The starting design is an antibody Fv, made of a heavy and a light variable domain, modelled against a DivIVA domain-containing protein from Actinomycetota. All structures and binding effects described here are inferred by computation, and none has been observed experimentally.

Target sequence: MRFRKVGALGRGYDVGQVDAFIARALGGGVSSAEIRSVGFDLRLGGYQVSAVDAALDRLEDDALNGEREGDRRGLGERGFVRDVTAQAQVLRARLARPHGDRFARGSMWERAYDVEQVDLLCDDIAEYFDGGTALSPDDLRGAVFATRRGSRGYSERAVDRFVDRVVAVMGRVS

Starting design: VH: EVQLQESGPSLVKPSQTLSLTCSVTGDSVARKYWSWIRKFPGNKLEYMGYIRSNGDAYYHPSLKSRISITRDTSKNQHYLQLSSVTTEDTATYYCANFSLRYWGEGTLVTVSA VL: DIVLTQSPATLSVTPGDSVSLSCRASQSVNKLLHWYQQKSHESPRLLIKYASILVSGIPSRFSGSGSGTDFTLSINSVETEDFGMYFCQQLYDKPWTFGGGTKLEIK

Predicted complex (target, then binder):
Amino acid sequence: MRFRKVGALGRGYDVGQVDAFIARALGGGVSSAEIRSVGFDLRLGGYQVSAVDAALDRLEDDALNGEREGDRRGLGERGFVRDVTAQAQVLRARLARPHGDRFARGSMWERAYDVEQVDLLCDDIAEYFDGGTALSPDDLRGAVFATRRGSRGYSERAVDRFVDRVVAVMGRVS
Amino acid sequence: EVQLQESGPSLVKPSQTLSLTCSVTGDSVARKYWSWIRKFPGNKLEYMGYIRSNGDAYYHPSLKSRISITRDTSKNQHYLQLSSVTTEDTATYYCANFSLRYWGEGTLVTVSA
Amino acid sequence: DIVLTQSPATLSVTPGDSVSLSCRASQSVNKLLHWYQQKSHESPRLLIKYASILVSGIPSRFSGSGSGTDFTLSINSVETEDFGMYFCQQLYDKPWTFGGGTKLEIK
């Protein structure tokens, strides 16, 4: 699996670290928890962060689905509760990032979502996980953000994937 | 829970600088954006601006030449300065979190000779 | 700047009445509109987020509806503690602006 590199003066993920991890993940040697927690050094001329993060999200989802299918067959209610709690903790880790830094920015010519509007919705999601708001899956599915140019906004793909994962977790606990 | 408290003078003379402090407990000034709002006599609310987690600020365009919003992350405080005040700046000043879910009690600042 | 026009400016009602307060935006703000209550000598209190989402701890007699340019805050069976000012606020474009308010007062 290859990723687009940033320009020679740009900072991206260390190519060797990403390639080694992806190769291990594709070989089935990596759990969803390891994918969720992995980090890479930033290097000049490295891989575009948004491309690698998108691939990690896909790999995490695939690993989680395999784990979940095995869990459903053998674990019962306690295993289900632990799995849902772990997914919620992953989402909380993203929500704990500072305002303005929760998601990758859009590429220069891509459409992107307004940063402040996304961060405000994310604060509402954080309150939901703390038990403090009557937020529903339909509220999230209906969320609309103003469009911004490229690096002035959050990547639409990154935000949409996160919201979809929140909606999925909400459906498992209701 | 998040709590905010404004402090500063209640009376400021025209042409002076209004300076207010917002003390925050239960959340991080360093990691989030934080707001200042004022309410004029006659119940008009104005969103004055906010401080970003990187220390930069957004200001309402009509105030941009006179306003400064800053912070001290070690004290978990953020600050409003409004220079060259006139009687038209008489208002109740609030600090709030970015979503305006949590507000301070507000402090009435009167600009009078 | 996006102008929010609230109507009526004052609404006189008897406790137990049901009421609707209007907020009209000068351009679409999608659903990025919040409602606040402010009683005398108190700070504003967020009631409704994103046109229709009731804030935790707010009584269920409050509800919100609308999108685009026309928004409504409804109070079913007004109680004596509901009297005060009500403001709408848009978060679509900066500067973020408030409506001029509706005063809900006892008849």

Numbering runs sequentially along each chain. Antibody residues are marked heavy or light, and all others belong to the target.

The heavy chain meets a target loop, with heavy Arg31, Lys32, Tyr33 and Ser53 gathered around His99. Heavy Phe98 reaches from this histidine to Glu116 and Leu120 on a neighbouring, largely acidic helix. Along that helix, light Lys94 pairs with Glu116, light Leu32 rests against Gln117, and light Lys49 forms salt bridges with Asp124 and Glu127. Each candidate is built on the best design so far, called the baseline, and compared with it.

## Heavy K32S

In the heavy K32S variant, predicted recognition of the target is much poorer. The CDR-H1 lysine lies against His99, which serine hardly reaches. Heavy Phe98 also loses its packing on the histidine, and a new salt bridge from heavy Arg52 to Glu116 does not compensate. The long side chain probably helps seat His99.

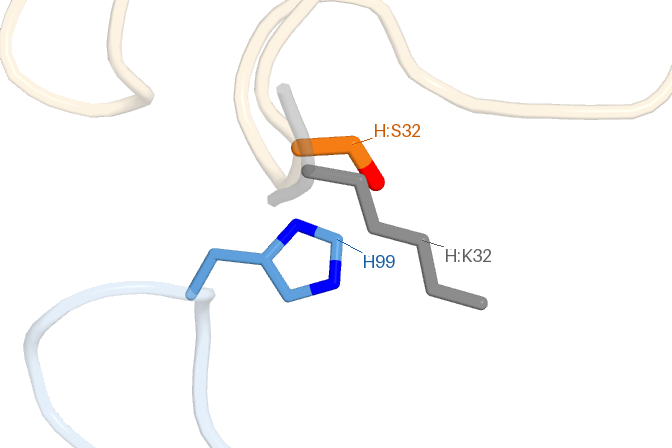
Heavy K32S beside His99, with the old side chain in gray, the new one in orange and the target in blue. Throughout, dashed lines are the polar contacts of just the one model drawn; the description keeps to bonds found in a majority of the models.

## Heavy R52K and S99Y

Heavy R52K and S99Y leave the antibody a far weaker binder in the model. Heavy position 52 only grazes Glu116 with either side chain. In CDR-H3, tyrosine packs against Leu120 and Asp123, where serine merely brushed Leu120. The ring may crowd the helix, although the two changes cannot be separated.

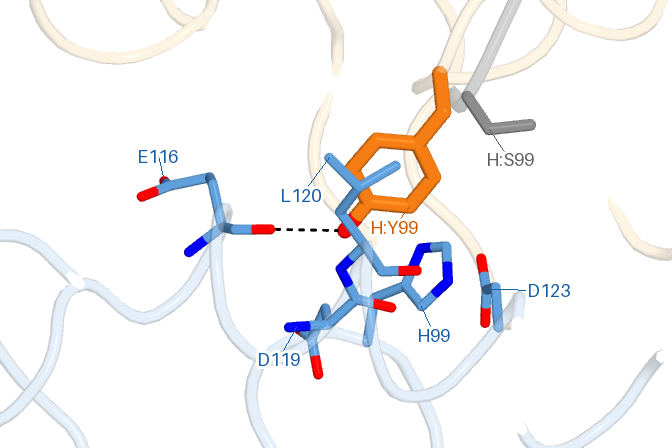
Heavy S99Y with His99, Glu116, Asp119, Leu120 and Asp123.

## Heavy S99N and light I53N

Once heavy S99N and light I53N are made, the predicted interaction is undermined. Heavy Asn99 gains a hydrogen bond to Glu127, while light Asn53 trades isoleucine's packing on Asp139 for a hydrogen bond. Such bonds may do little more than replace those already made with water.

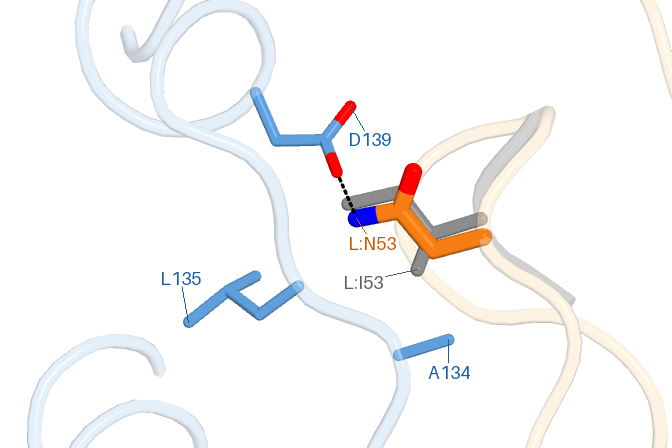
Light I53N near Ala134, Leu135 and Asp139.

## Light S56Y and L91T

With light S56Y and L91T, the modelled interaction is essentially preserved. Light Ser56 packed on Gly132 and hydrogen-bonded to its backbone, whereas tyrosine only skims Thr133 and Ala134, suggesting that this peripheral contact matters little. Light Thr91 keeps the bond to Gln117, which uses the antibody's main chain. The starting design remains the baseline.

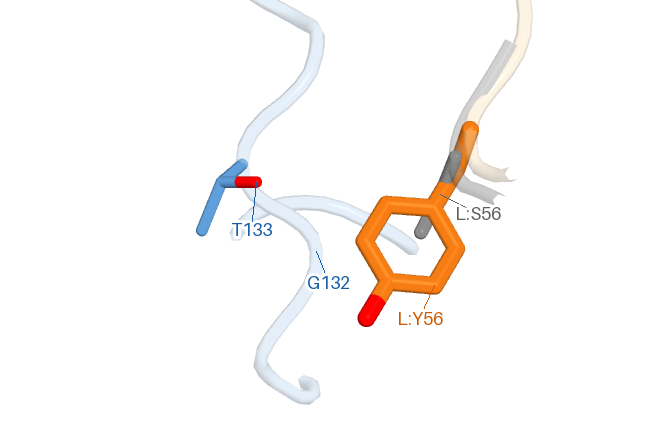
Light S56Y beside Gly132 and Thr133.

## Light L91K and D93N

In the light L91K and D93N variant, predicted recognition is better. The backbone bond from light position 91 to Gln117 and the salt bridge from light position 93 to Arg148 both fade, while heavy Arg52 gains a salt bridge to Glu116. These contacts do not readily explain the gain, but both changes make CDR-L3 more positive, which may suit the acidic helix. Both enter the baseline.

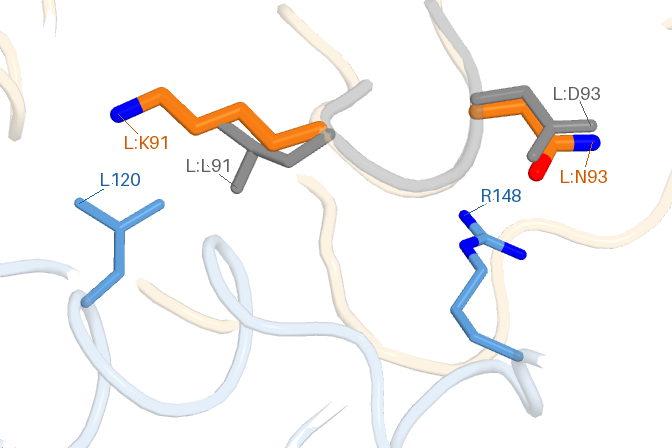
Light L91K and D93N with Leu120 and Arg148.

## Light L32E

Light L32E is expected to leave a much weaker binder. The CDR-L1 leucine packs against Gln117, but glutamate makes only glancing contact there and with Val144. It probably costs nonpolar packing while bringing negative charge toward an acidic surface.

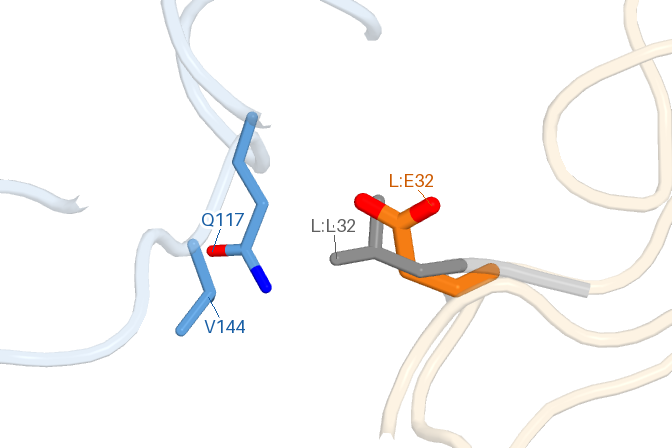
Light L32E with Gln117 and Val144.

## Heavy S53T and light Y92S

Once heavy S53T and light Y92S are made, the computed interaction is strengthened. Threonine retains serine's hydrogen bond to the His99 backbone and, with its extra methyl group, adds packing on that residue. Light Ser92 gives up tyrosine's packing on Ala146 and loosens the contact with Gln117. A closer fit around His99 is a plausible cause, though neither change is tested alone. Both are carried forward.

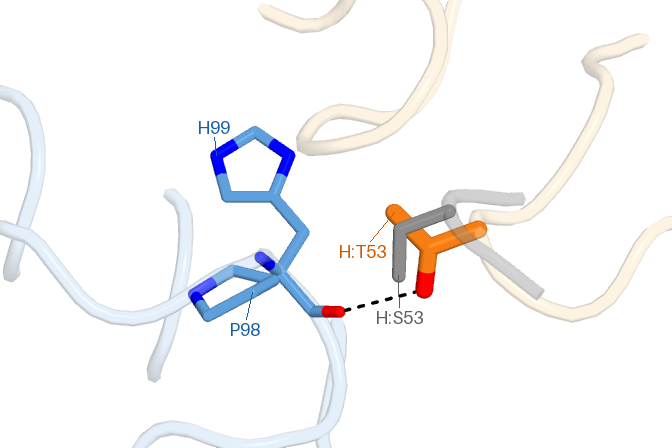
Heavy S53T beside Pro98 and His99.

## Light I53S

In the light I53S variant, the predicted interaction is weakened. Isoleucine in CDR-L2 lies against Asp139, and serine largely loses that contact. Together with the earlier asparagine candidate, this suggests a preference for nonpolar bulk here, despite the charged neighbour.

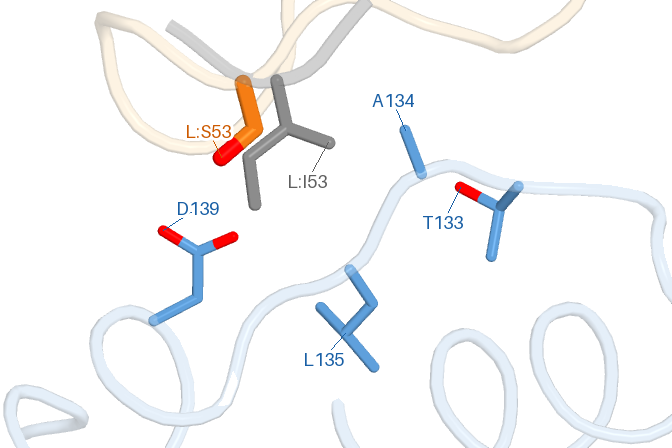
Light I53S with Thr133, Ala134, Leu135 and Asp139.

## Heavy R31N

With heavy R31N, modelled recognition remains intact. Asparagine loses arginine's hydrogen bond to the Ala96 backbone but keeps the packing on Pro98 and the main-chain bond with His99. The lost bond appears dispensable, and the baseline stays as it is.

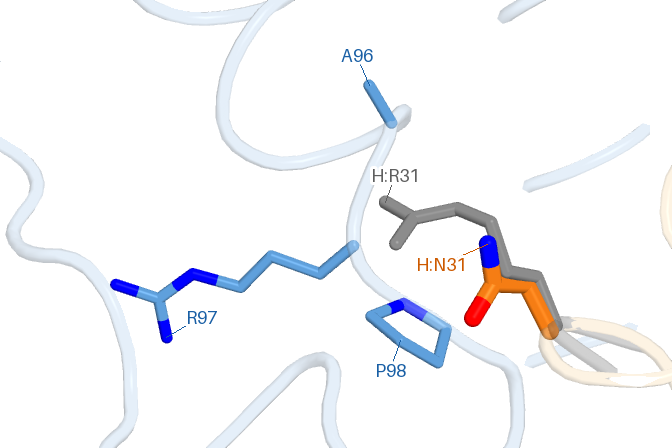
Heavy R31N alongside Ala96, Arg97 and Pro98.

## Heavy R101P

Heavy R101P leaves a far weaker predicted binder. In the baseline, this CDR-H3 arginine forms a salt bridge with Glu127, which proline cannot supply. Proline also restricts the backbone, so the loss may reflect loop shape as well as charge.

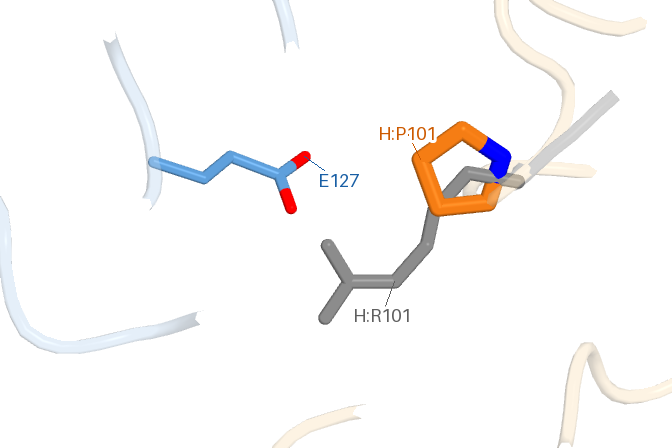
Heavy R101P opposite Glu127.

## Heavy R31M

Once heavy R31M is made, the predicted interaction stays about level with the baseline, and the change is not kept. Like asparagine, methionine loses the bond to Ala96 while preserving the Pro98 and His99 contacts. Backbone placement seems to matter more here than side-chain identity.

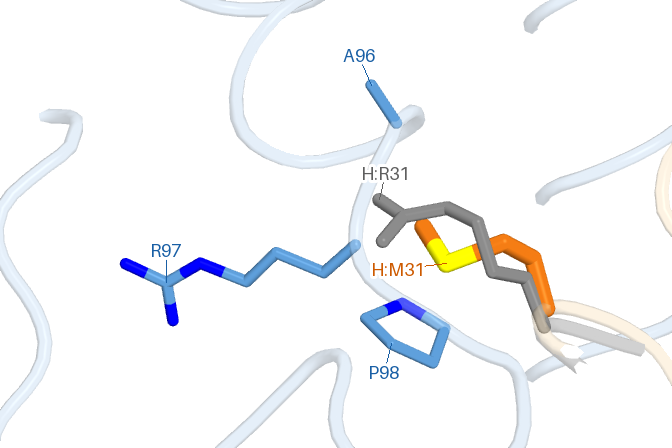
Heavy R31M alongside Ala96, Arg97 and Pro98.

## Heavy R31N and K32G

In the heavy R31N and K32G variant, the modelled interaction is greatly weakened. Heavy Asn31 adds a backbone bond to His99, but glycine removes lysine's packing there, and heavy Tyr33 loses its own backbone bond to the histidine. Because heavy R31N alone is neutral, the glycine is the likely cause, consistent with the serine result at that position.

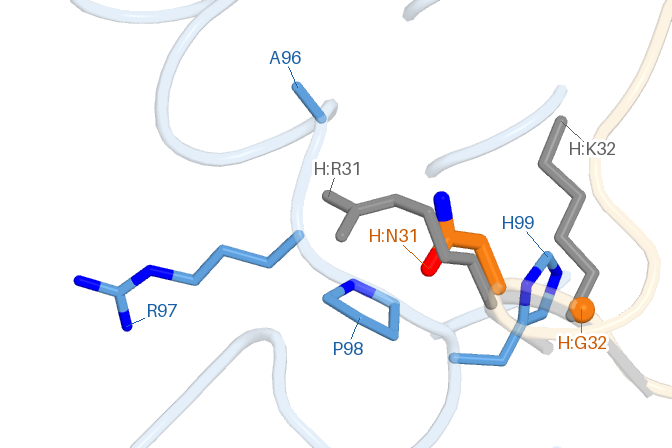
Heavy R31N and K32G with Ala96, Arg97, Pro98 and His99.

## Heavy T53D and F98I

With heavy T53D and F98I, predicted recognition is much poorer. Aspartate still packs on and hydrogen-bonds to His99, but isoleucine keeps only Leu120 of the phenylalanine's partners. Heavy Arg31 loses its hold on the target loop, while light Asn30 settles against Val144 and light Trp96 against Leu120. The pose appears to shift, and either change could contribute.

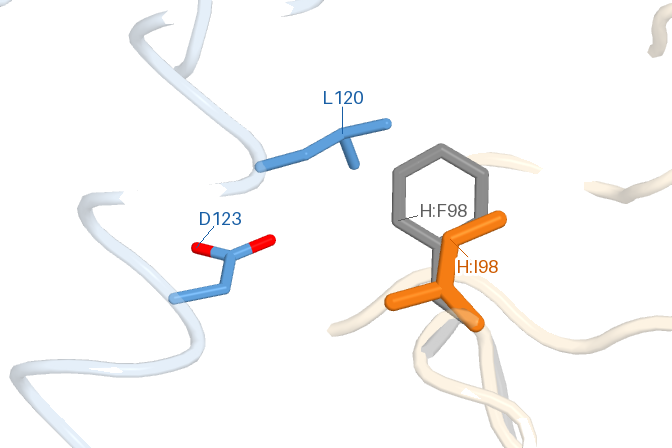
Heavy F98I near Leu120 and Asp123, with the old binder laid onto the new pose.

## Heavy F98R

Heavy F98R leaves a much weaker binder by prediction. Phenylalanine spans His99, Glu116 and Leu120, whereas the arginine variant cannot be placed with confidence, so its contacts are unknown. Even beside a glutamate, a flexible cation seems a poor substitute for the aromatic ring.

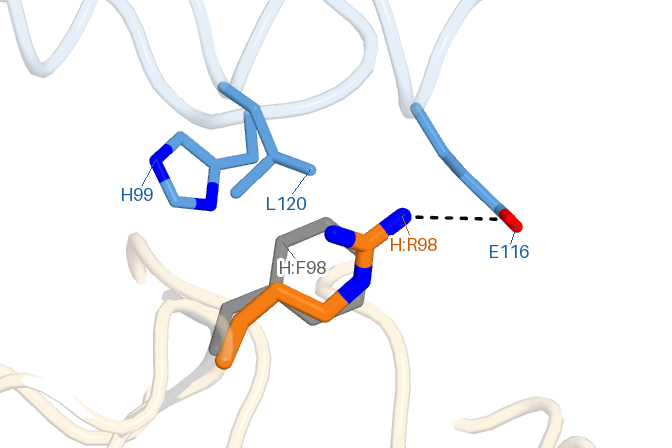
Heavy F98R with His99, Glu116 and Leu120.

## Heavy R52L and S99G

Once heavy R52L and S99G are made, the computed interaction is about as strong as in the baseline, which is retained. Leucine loses the salt bridge to Glu116 and finds no stable partner, while glycine, like serine, only brushes Leu120. Unless the changes offset each other, that salt bridge contributes little.

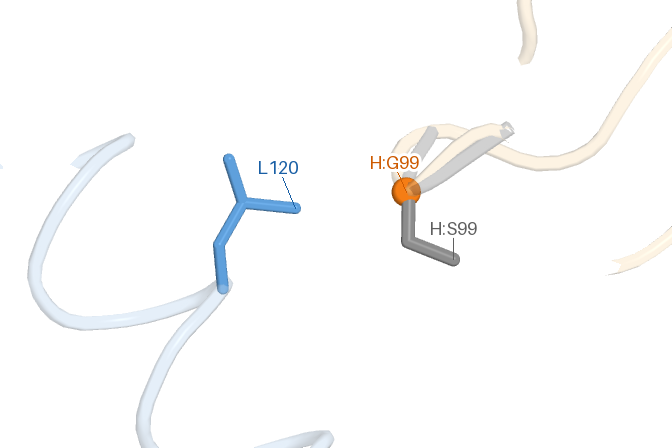
Heavy S99G near Leu120.

## Heavy Y50Q

In the heavy Y50Q variant, the predicted interaction is strengthened. The CDR-H2 tyrosine packed on and hydrogen-bonded to Glu116, which glutamine scarcely touches. Elsewhere, light Trp96 gains packing on Leu120 and light Ser56 loses its packing on Gly132. Removing the ring may let the helix settle more closely between the chains. The change is kept.

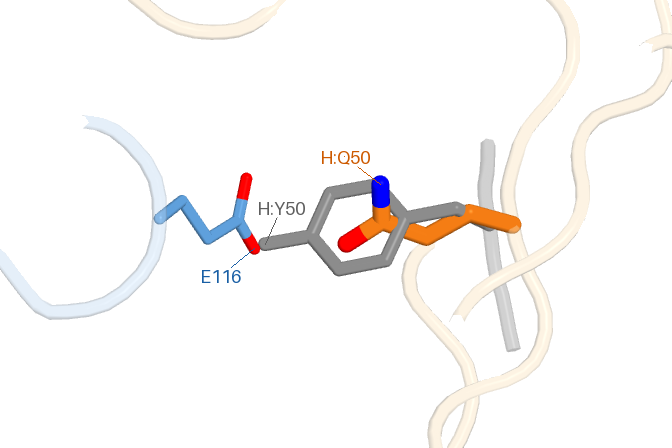
Heavy Y50Q beside Glu116.

## The resulting design

The best design carries heavy Y50Q and S53T with light L91K, Y92S and D93N. Its interface is modelled with confidence, and it is predicted to bind far better than the starting design.

Final design: VH: EVQLQESGPSLVKPSQTLSLTCSVTGDSVARKYWSWIRKFPGNKLEYMGQIRTNGDAYYHPSLKSRISITRDTSKNQHYLQLSSVTTEDTATYYCANFSLRYWGEGTLVTVSA VL: DIVLTQSPATLSVTPGDSVSLSCRASQSVNKLLHWYQQKSHESPRLLIKYASILVSGIPSRFSGSGSGTDFTLSINSVETEDFGMYFCQQKSNKPWTFGGGTKLEIK

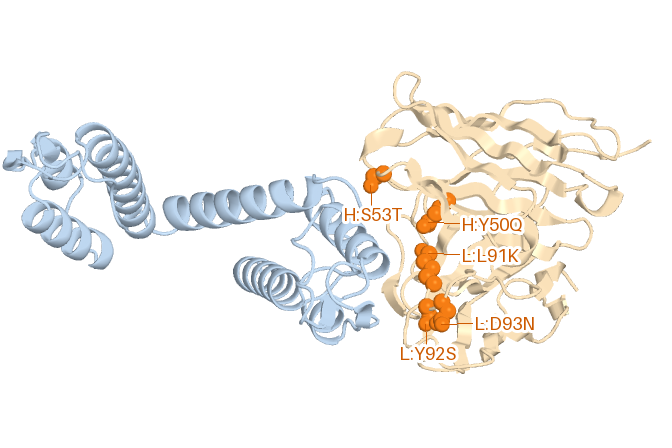
The final complex, with the target in pale blue, the binder in pale orange and side chains that differ from the start as orange spheres.

The predictions favor a binder that encloses His99 and follows the acidic helix. Around the histidine, they favor the long lysine at heavy 32, a small hydrogen-bonding residue such as threonine at heavy 53, and an aromatic ring at heavy 98 that also covers Leu120. Along the helix, they favor positive partners for the carboxylates, notably heavy Arg101 for Glu127. Light Lys49 and Lys94 play similar roles, though neither is varied. Nonpolar side chains are preferred at light 32, against Gln117, and at light 53, against Asp139, while glutamine outperforms tyrosine at heavy 50. Heavy 31 tolerates quite different side chains.

The predictions argue against truncating heavy 32, replacing the ring at heavy 98, or introducing acid at light 32, proline at heavy 101 or small polar residues at light 53. More tentatively, they favor keeping heavy 99 small. Throughout, an added hydrogen bond or salt bridge is a poor reason to give up packing at the core of the interface.